The target was MliC, a membrane-bound inhibitor of c-type lysozyme, from Mesorhizobium sp. J18.

Target sequence: MAVILLSACVASTETAQDGAQPRFATYSCDDGTEMTVEAVQDKVHVVGPHGTEVELPASPPTQRSRYGTPPYALVIEGTEALWMVSGEVPVTCNR

Starting minibinder sequence: SEEEIKEQERLFDELYDAMKAGDDGKVEEVYLEIRRFAYKHPKFFRENTRDFRKLTKKVKADPKLFKRYQKYLIKINEILMDLMFNPNQ

This is the structural model for those sequences.
Amino acid sequence: MAVILLSACVASTETAQDGAQPRFATYSCDDGTEMTVEAVQDKVHVVGPHGTEVELPASPPTQRSRYGTPPYALVIEGTEALWMVSGEVPVTCNR
Amino acid sequence: SEEEIKEQERLFDELYDAMKAGDDGKVEEVYLEIRRFAYKHPKFFRENTRDFRKLTKKVKADPKLFKRYQKYLIKINEILMDLMFNPNQ
Repeated sequence: MAVILLSACVASTETAQDGAQPRFATYSCDDGTEMTVEAVQDKVHVVGPHGTEVELPASPPTQRSRYGTPPYALVIEGTEALWMVSGEVPVTCNR
Repeated sequence: SEEEIKEQERLFDELYDAMKAGDDGKVEEVYLEIRRFAYKHPKFFRENTRDFRKLTKKVKADPKLFKRYQKYLIKINEILMDLMFNPNQ
């Protein structure tokens, strides 16, 4: 019985809110670099535009769109992201 | 709110226009208005980064503007990070 499950499963899922962020994503950034972001529960593991590798908690903790621990911050809005380091020019990224 | 969306968009447009005109005094003036707006509407500002991302892209894509005005990208970056890490403001 090759049921087509469906289809359904589909959609929904991305659940759109998610459309915001899959568990692992690669972004192309405005300085020609790449950034990878891997979501694990309420944190992200980021390999940043300058080779920085950090884990950032959600800030505030209940949001899935903003992450940071000084001097680093990451904002994700849809398929776009903003990588920020204190005292530096921010980096815009897209996926 | 829609009023906040329009006001923020206006401010960032004015900032970029001043940068394009090379009017350093106007750039500083509009920056201070953006700073005031951000601390008056802190939750809105930190949750709505589109205008800042657009400004950042446009300025970084223009070497003359970037060399002259990158400090304002850094200043606005600092405001946003402050609001993210100190949310009770």

All structures and binding effects described here, however plausible, were computed rather than measured.

## Candidate 1: K60D

In the starting design, the first template, binder K60 formed a salt bridge with target D30, packed against V89 and hydrogen-bonded to the P90 backbone. Aspartate was predicted to diminish binding sharply. D60 made no steady contact, and binder K57 lost its salt bridge to target E80. A short acid probably suited this acidic patch poorly.

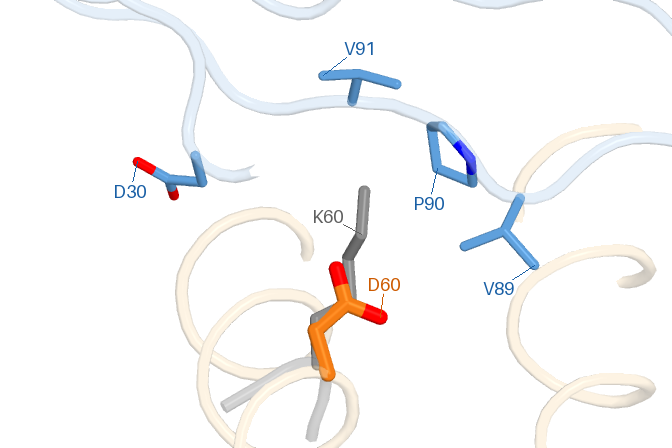
K60D near target D30, V89 and P90, with the old side chain gray, the new one orange and target residues blue. The close-ups each come from a single predicted structure, whose polar contacts are dashed; the discussion ignores those that don't recur across predictions.

## Candidate 2: F66Y

Binder F66 rested against target V89. Tyrosine left predicted binding about the same, and the template was kept. Y66 touched the same valine, suggesting that the ring made the contact and the added hydroxyl mattered little.

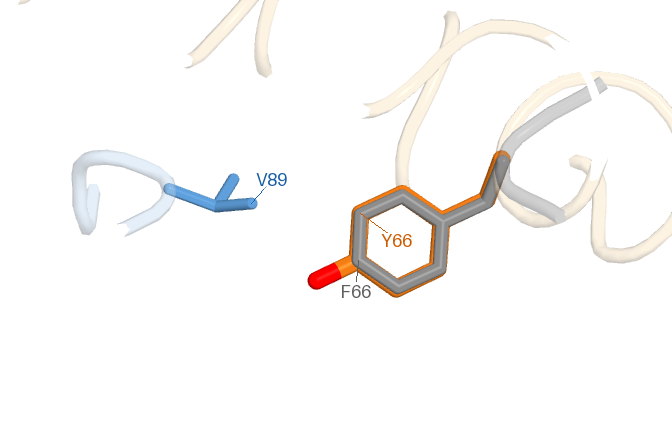
F66Y beside target V89.

## Candidate 3: F85W

Binder F85 lay against target G68, T69 and P70, where a strand runs into a loop. This substitution was predicted to diminish binding and was dropped. W85 kept T69 and P70 and reached P71, but left G68. The larger ring may have fitted less closely against the glycine.

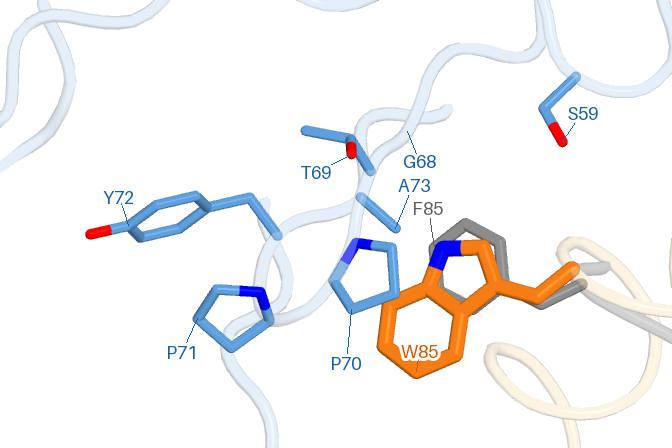
F85W with target G68, T69, P70 and P71.

## Candidate 4: M81I

Binder M81 packed against target Y72, A73, M84, V85 and S86. With isoleucine, predicted binding was essentially unchanged, so methionine stayed. I81 touched only target M84 and S86, which suggested that a moderately sized hydrophobic residue was enough without methionine's full reach.

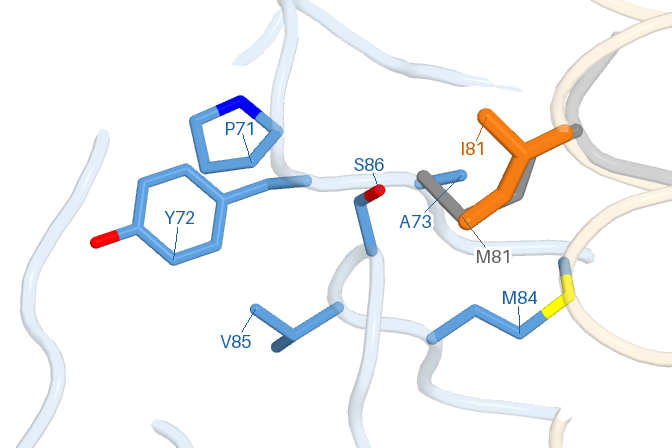
M81I among target Y72, A73, M84, V85 and S86.

## Candidate 5: R53V

Binder R53 formed salt bridges with target E77 and E80 and also leaned on L82 and T92. Valine made no appreciable difference to predicted binding and was not adopted. V53 retained only the L82 contact. The salt bridges may have added little, as often happens when water competes for charged groups.

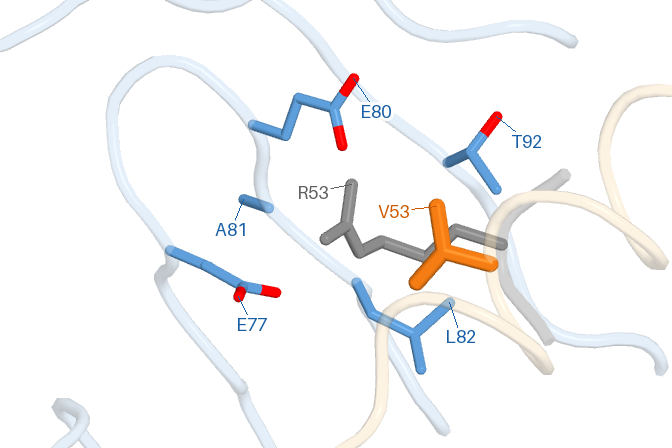
R53V near target E77, E80, L82 and T92.

## Candidate 6: F85V

Valine replaced the binder ring that covered target G68, T69 and P70. The substitution was predicted to diminish binding and was discarded. V85 only grazed P70 and was probably too short to cover the patch. With tryptophan also disfavored, phenylalanine appeared to be a good match in size and shape.

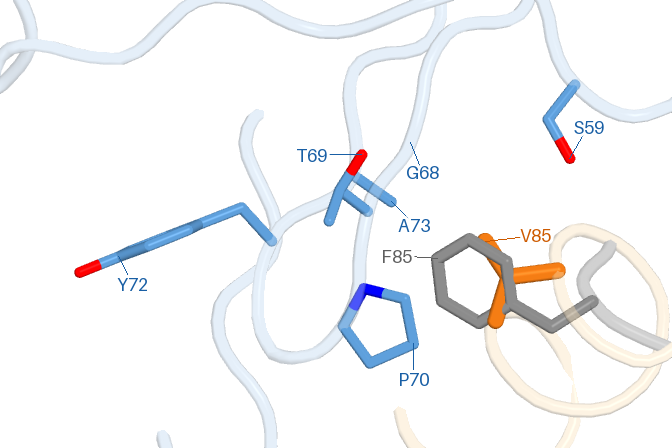
F85V facing target G68, T69 and P70.

## Candidate 7: M81W

Tryptophan took the place of binder M81, which touched target Y72, A73 and the M84–S86 stretch. Predicted binding diminished, and the template stood. W81 reached P70 and P71 and kept Y72, A73 and S86, but left target M84 and V85. Since the tolerated isoleucine had retained target M84, that hydrophobic contact may have mattered more than total coverage.

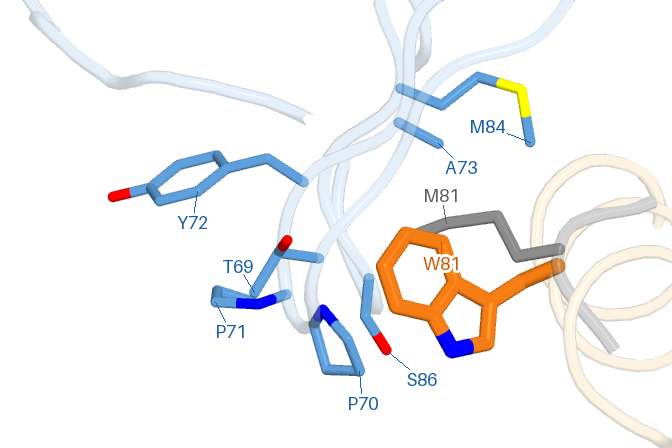
M81W with target P70, P71, Y72, A73, M84 and S86.

## Candidate 8: E47D

Binder E47 made only glancing contact with target R66 and E77. Shortening it to aspartate was predicted to leave binding much as it was, so glutamate remained. D47 gained a backbone hydrogen bond to R66, but both acids kept the same charge at what seemed a peripheral position.

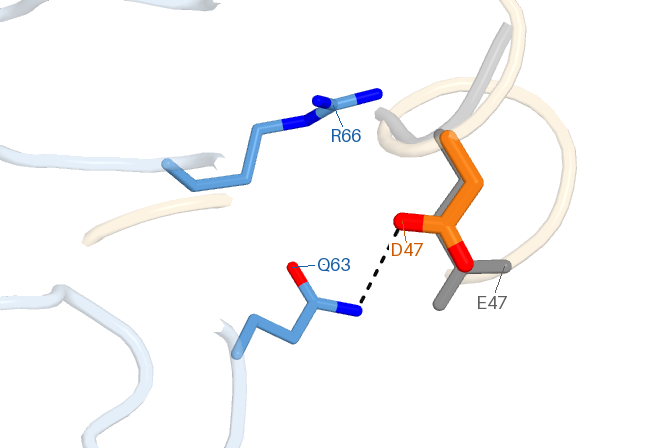
E47D near target Q63 and R66.

## Candidate 9: T56D

Binder T56 sat against target P90 and T92. Aspartate here was predicted to diminish binding and was rejected. D56 lost both contacts and lay close to target D30, while the salt bridge from binder K57 to target E80 disappeared. Lost packing and repulsion between the aspartates were the likely costs.

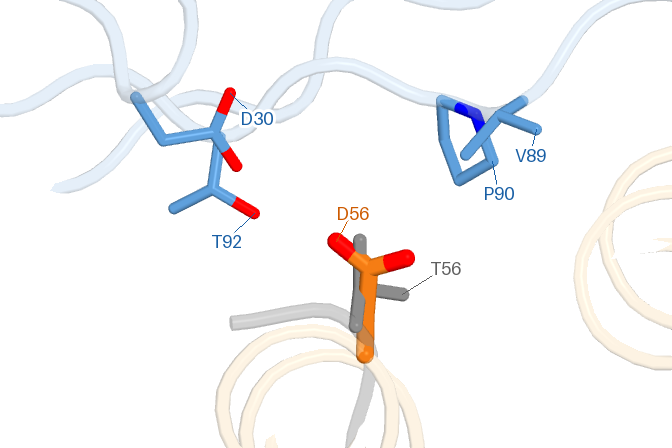
T56D beside target D30, P90 and T92.

## Candidate 10: I74K

Binder I74 packed along the target loop of G87, E88 and V89. Predicted binding held roughly steady with lysine, and the template was unchanged. K74 lost G87 but still lay against E88 and V89, with no salt bridge. Its long hydrocarbon stem presumably stood in for isoleucine.

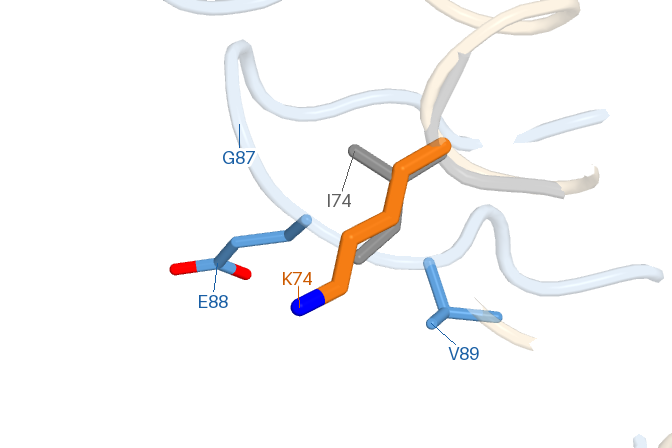
I74K along target G87, E88 and V89.

## Candidate 11: N77W

Binder N77 packed against target M84 and P90 and hydrogen-bonded to the backbone of V85 and E88. Tryptophan was predicted to diminish binding greatly and was not retained. W77 touched target A73 and M84 but lost P90 and both hydrogen bonds. Farther away, binder T49 and R53 lost interactions with target E77, suggesting that the bulky ring had shifted the binder.

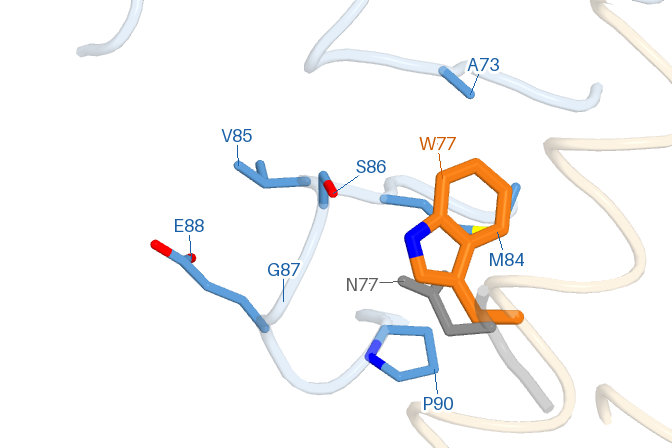
N77W with target A73, M84, V85, E88 and P90.

## Candidate 12: I74H

Histidine replaced binder I74 against target G87, E88 and V89. A large drop in binding was predicted, so isoleucine stayed. H74 kept G87 and E88 but lost V89, and binder E78 no longer packed against target S86. Both isoleucine and lysine had reached V89, so losing that contact may have contributed, although the contacts hardly explained the size of the effect.

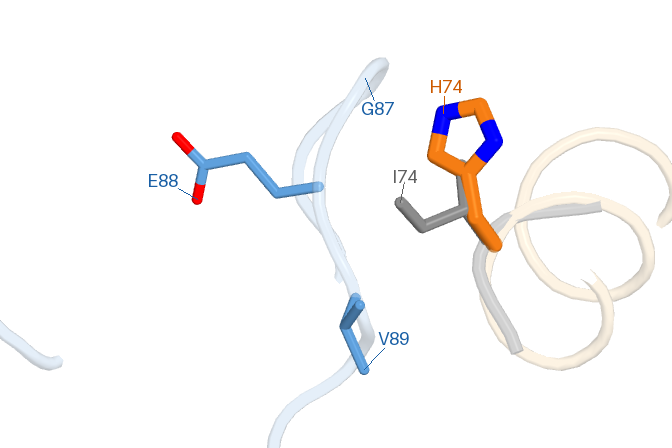
I74H against target G87, E88 and V89.

## Candidate 13: N77D

Aspartate replaced the binder amide that lay on target M84 and P90 and bonded to the V85 and E88 backbone. The predicted effect on binding was negligible, and the substitution was set aside. D77 kept the packing but neither hydrogen bond. Tryptophan's penalty therefore probably arose more from bulk and disturbed packing than from the missing bonds alone.

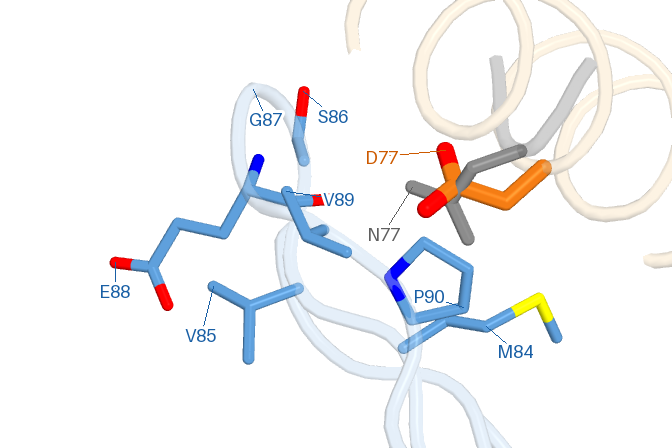
N77D near target M84, V85, E88 and P90.

## Candidate 14: T56H

This candidate put histidine where binder T56 met target P90 and T92. It was predicted to diminish binding and went no further. H56 packed against P90 and hydrogen-bonded to its backbone and to T92, but binder T49 and R53 lost interactions with target E77. The ring may have gained its local bonds by displacing the rest of the helix.

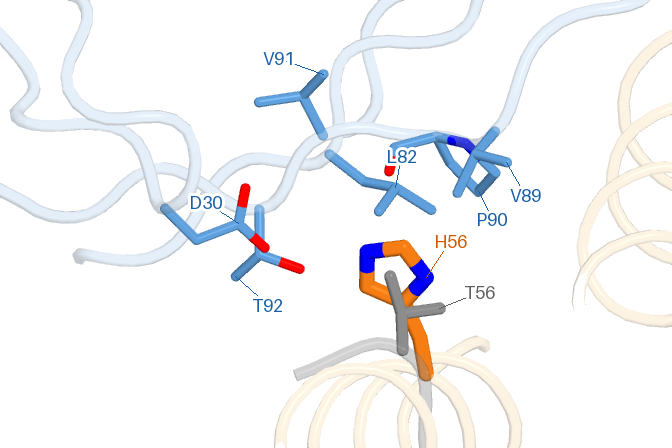
T56H beside target P90 and T92.

## Candidate 15: N77Q

Glutamine added a methylene to binder N77, which contacted target M84 and P90 and the backbone of V85 and E88. The substitution was predicted to boost binding, and this candidate became the template.

Q77 kept the same packing and hydrogen bonds. Nearby, binder Q70 gained contact with target V89, and binder L73 moved from V89 to P90. Similar shifts had accompanied aspartate without benefit, so they were unlikely to be the whole explanation. The longer amide may have reached the target backbone with better geometry.

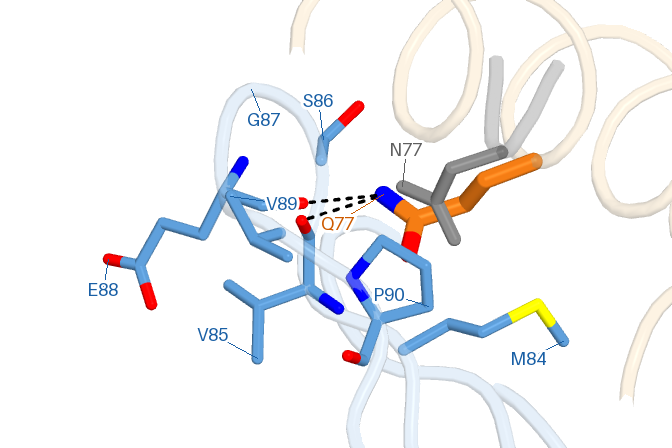
N77Q with target M84, V85, E88 and P90.

## Candidate 16: R46P

In the template carrying N77Q, binder R46 packed against target P60 and made a backbone hydrogen bond to R66. Proline was predicted to boost binding and was carried forward.

P46 only brushed R66, so its own contacts did not explain the gain. Removing a positive charge near target R66 may have relieved repulsion, and binder E47 formed a salt bridge with that arginine in the resulting model. Proline may also have stiffened the local backbone.

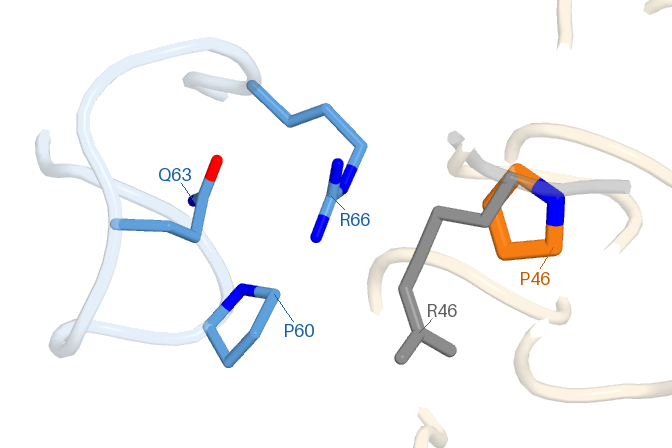
R46P near target P60 and R66.

## The final design

The best design combined R46P+N77Q. It was predicted to bind far better than the starting design, and its interface was modelled with confidence.

Final sequence: SEEEIKEQERLFDELYDAMKAGDDGKVEEVYLEIRRFAYKHPKFFPENTRDFRKLTKKVKADPKLFKRYQKYLIKIQEILMDLMFNPNQ

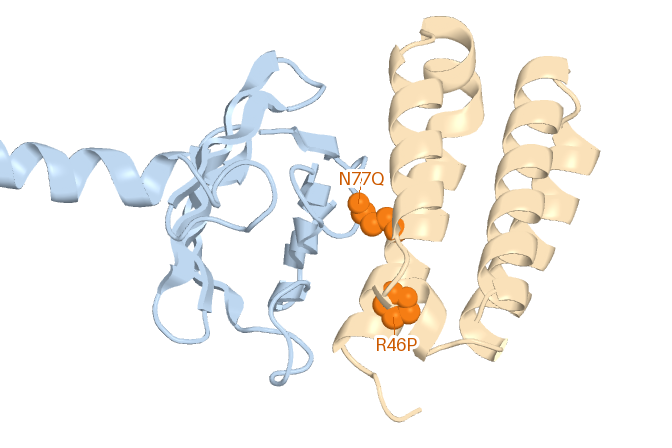
The final complex, with the target pale blue, the binder pale orange and the R46P+N77Q side chains as orange spheres.

## What the predictions favored

The interface was carried mainly by the binder's fourth and fifth helices, lying over the target's strands and the loop from S86 to P90. The predictions favored lysine at binder position 60, pairing with target D30, and a compact, neutral threonine at 56 against target P90 and T92. Aspartate was disfavored at both, as was histidine at 56.

On the fifth helix, binder position 77 did best with glutamine, which packed on target M84 and P90 while bonding to the target backbone. Position 74 accepted isoleucine or lysine, both reaching target V89, but not histidine. Position 81 suited methionine or isoleucine against target M84, and position 85 preferred phenylalanine over target G68–P70, with valine apparently too small. Tryptophan was disfavored at 77, 81 and 85.

Beside target R66, the predictions preferred proline to arginine at binder position 46 and accepted either acid at 47. Binder positions 53 and 66 tolerated the substitutions tried. Overall, the models favored closely fitting side chains and the avoidance of like charges near target D30 and R66, while extra bulk or hydrogen bonds alone brought no predicted gain.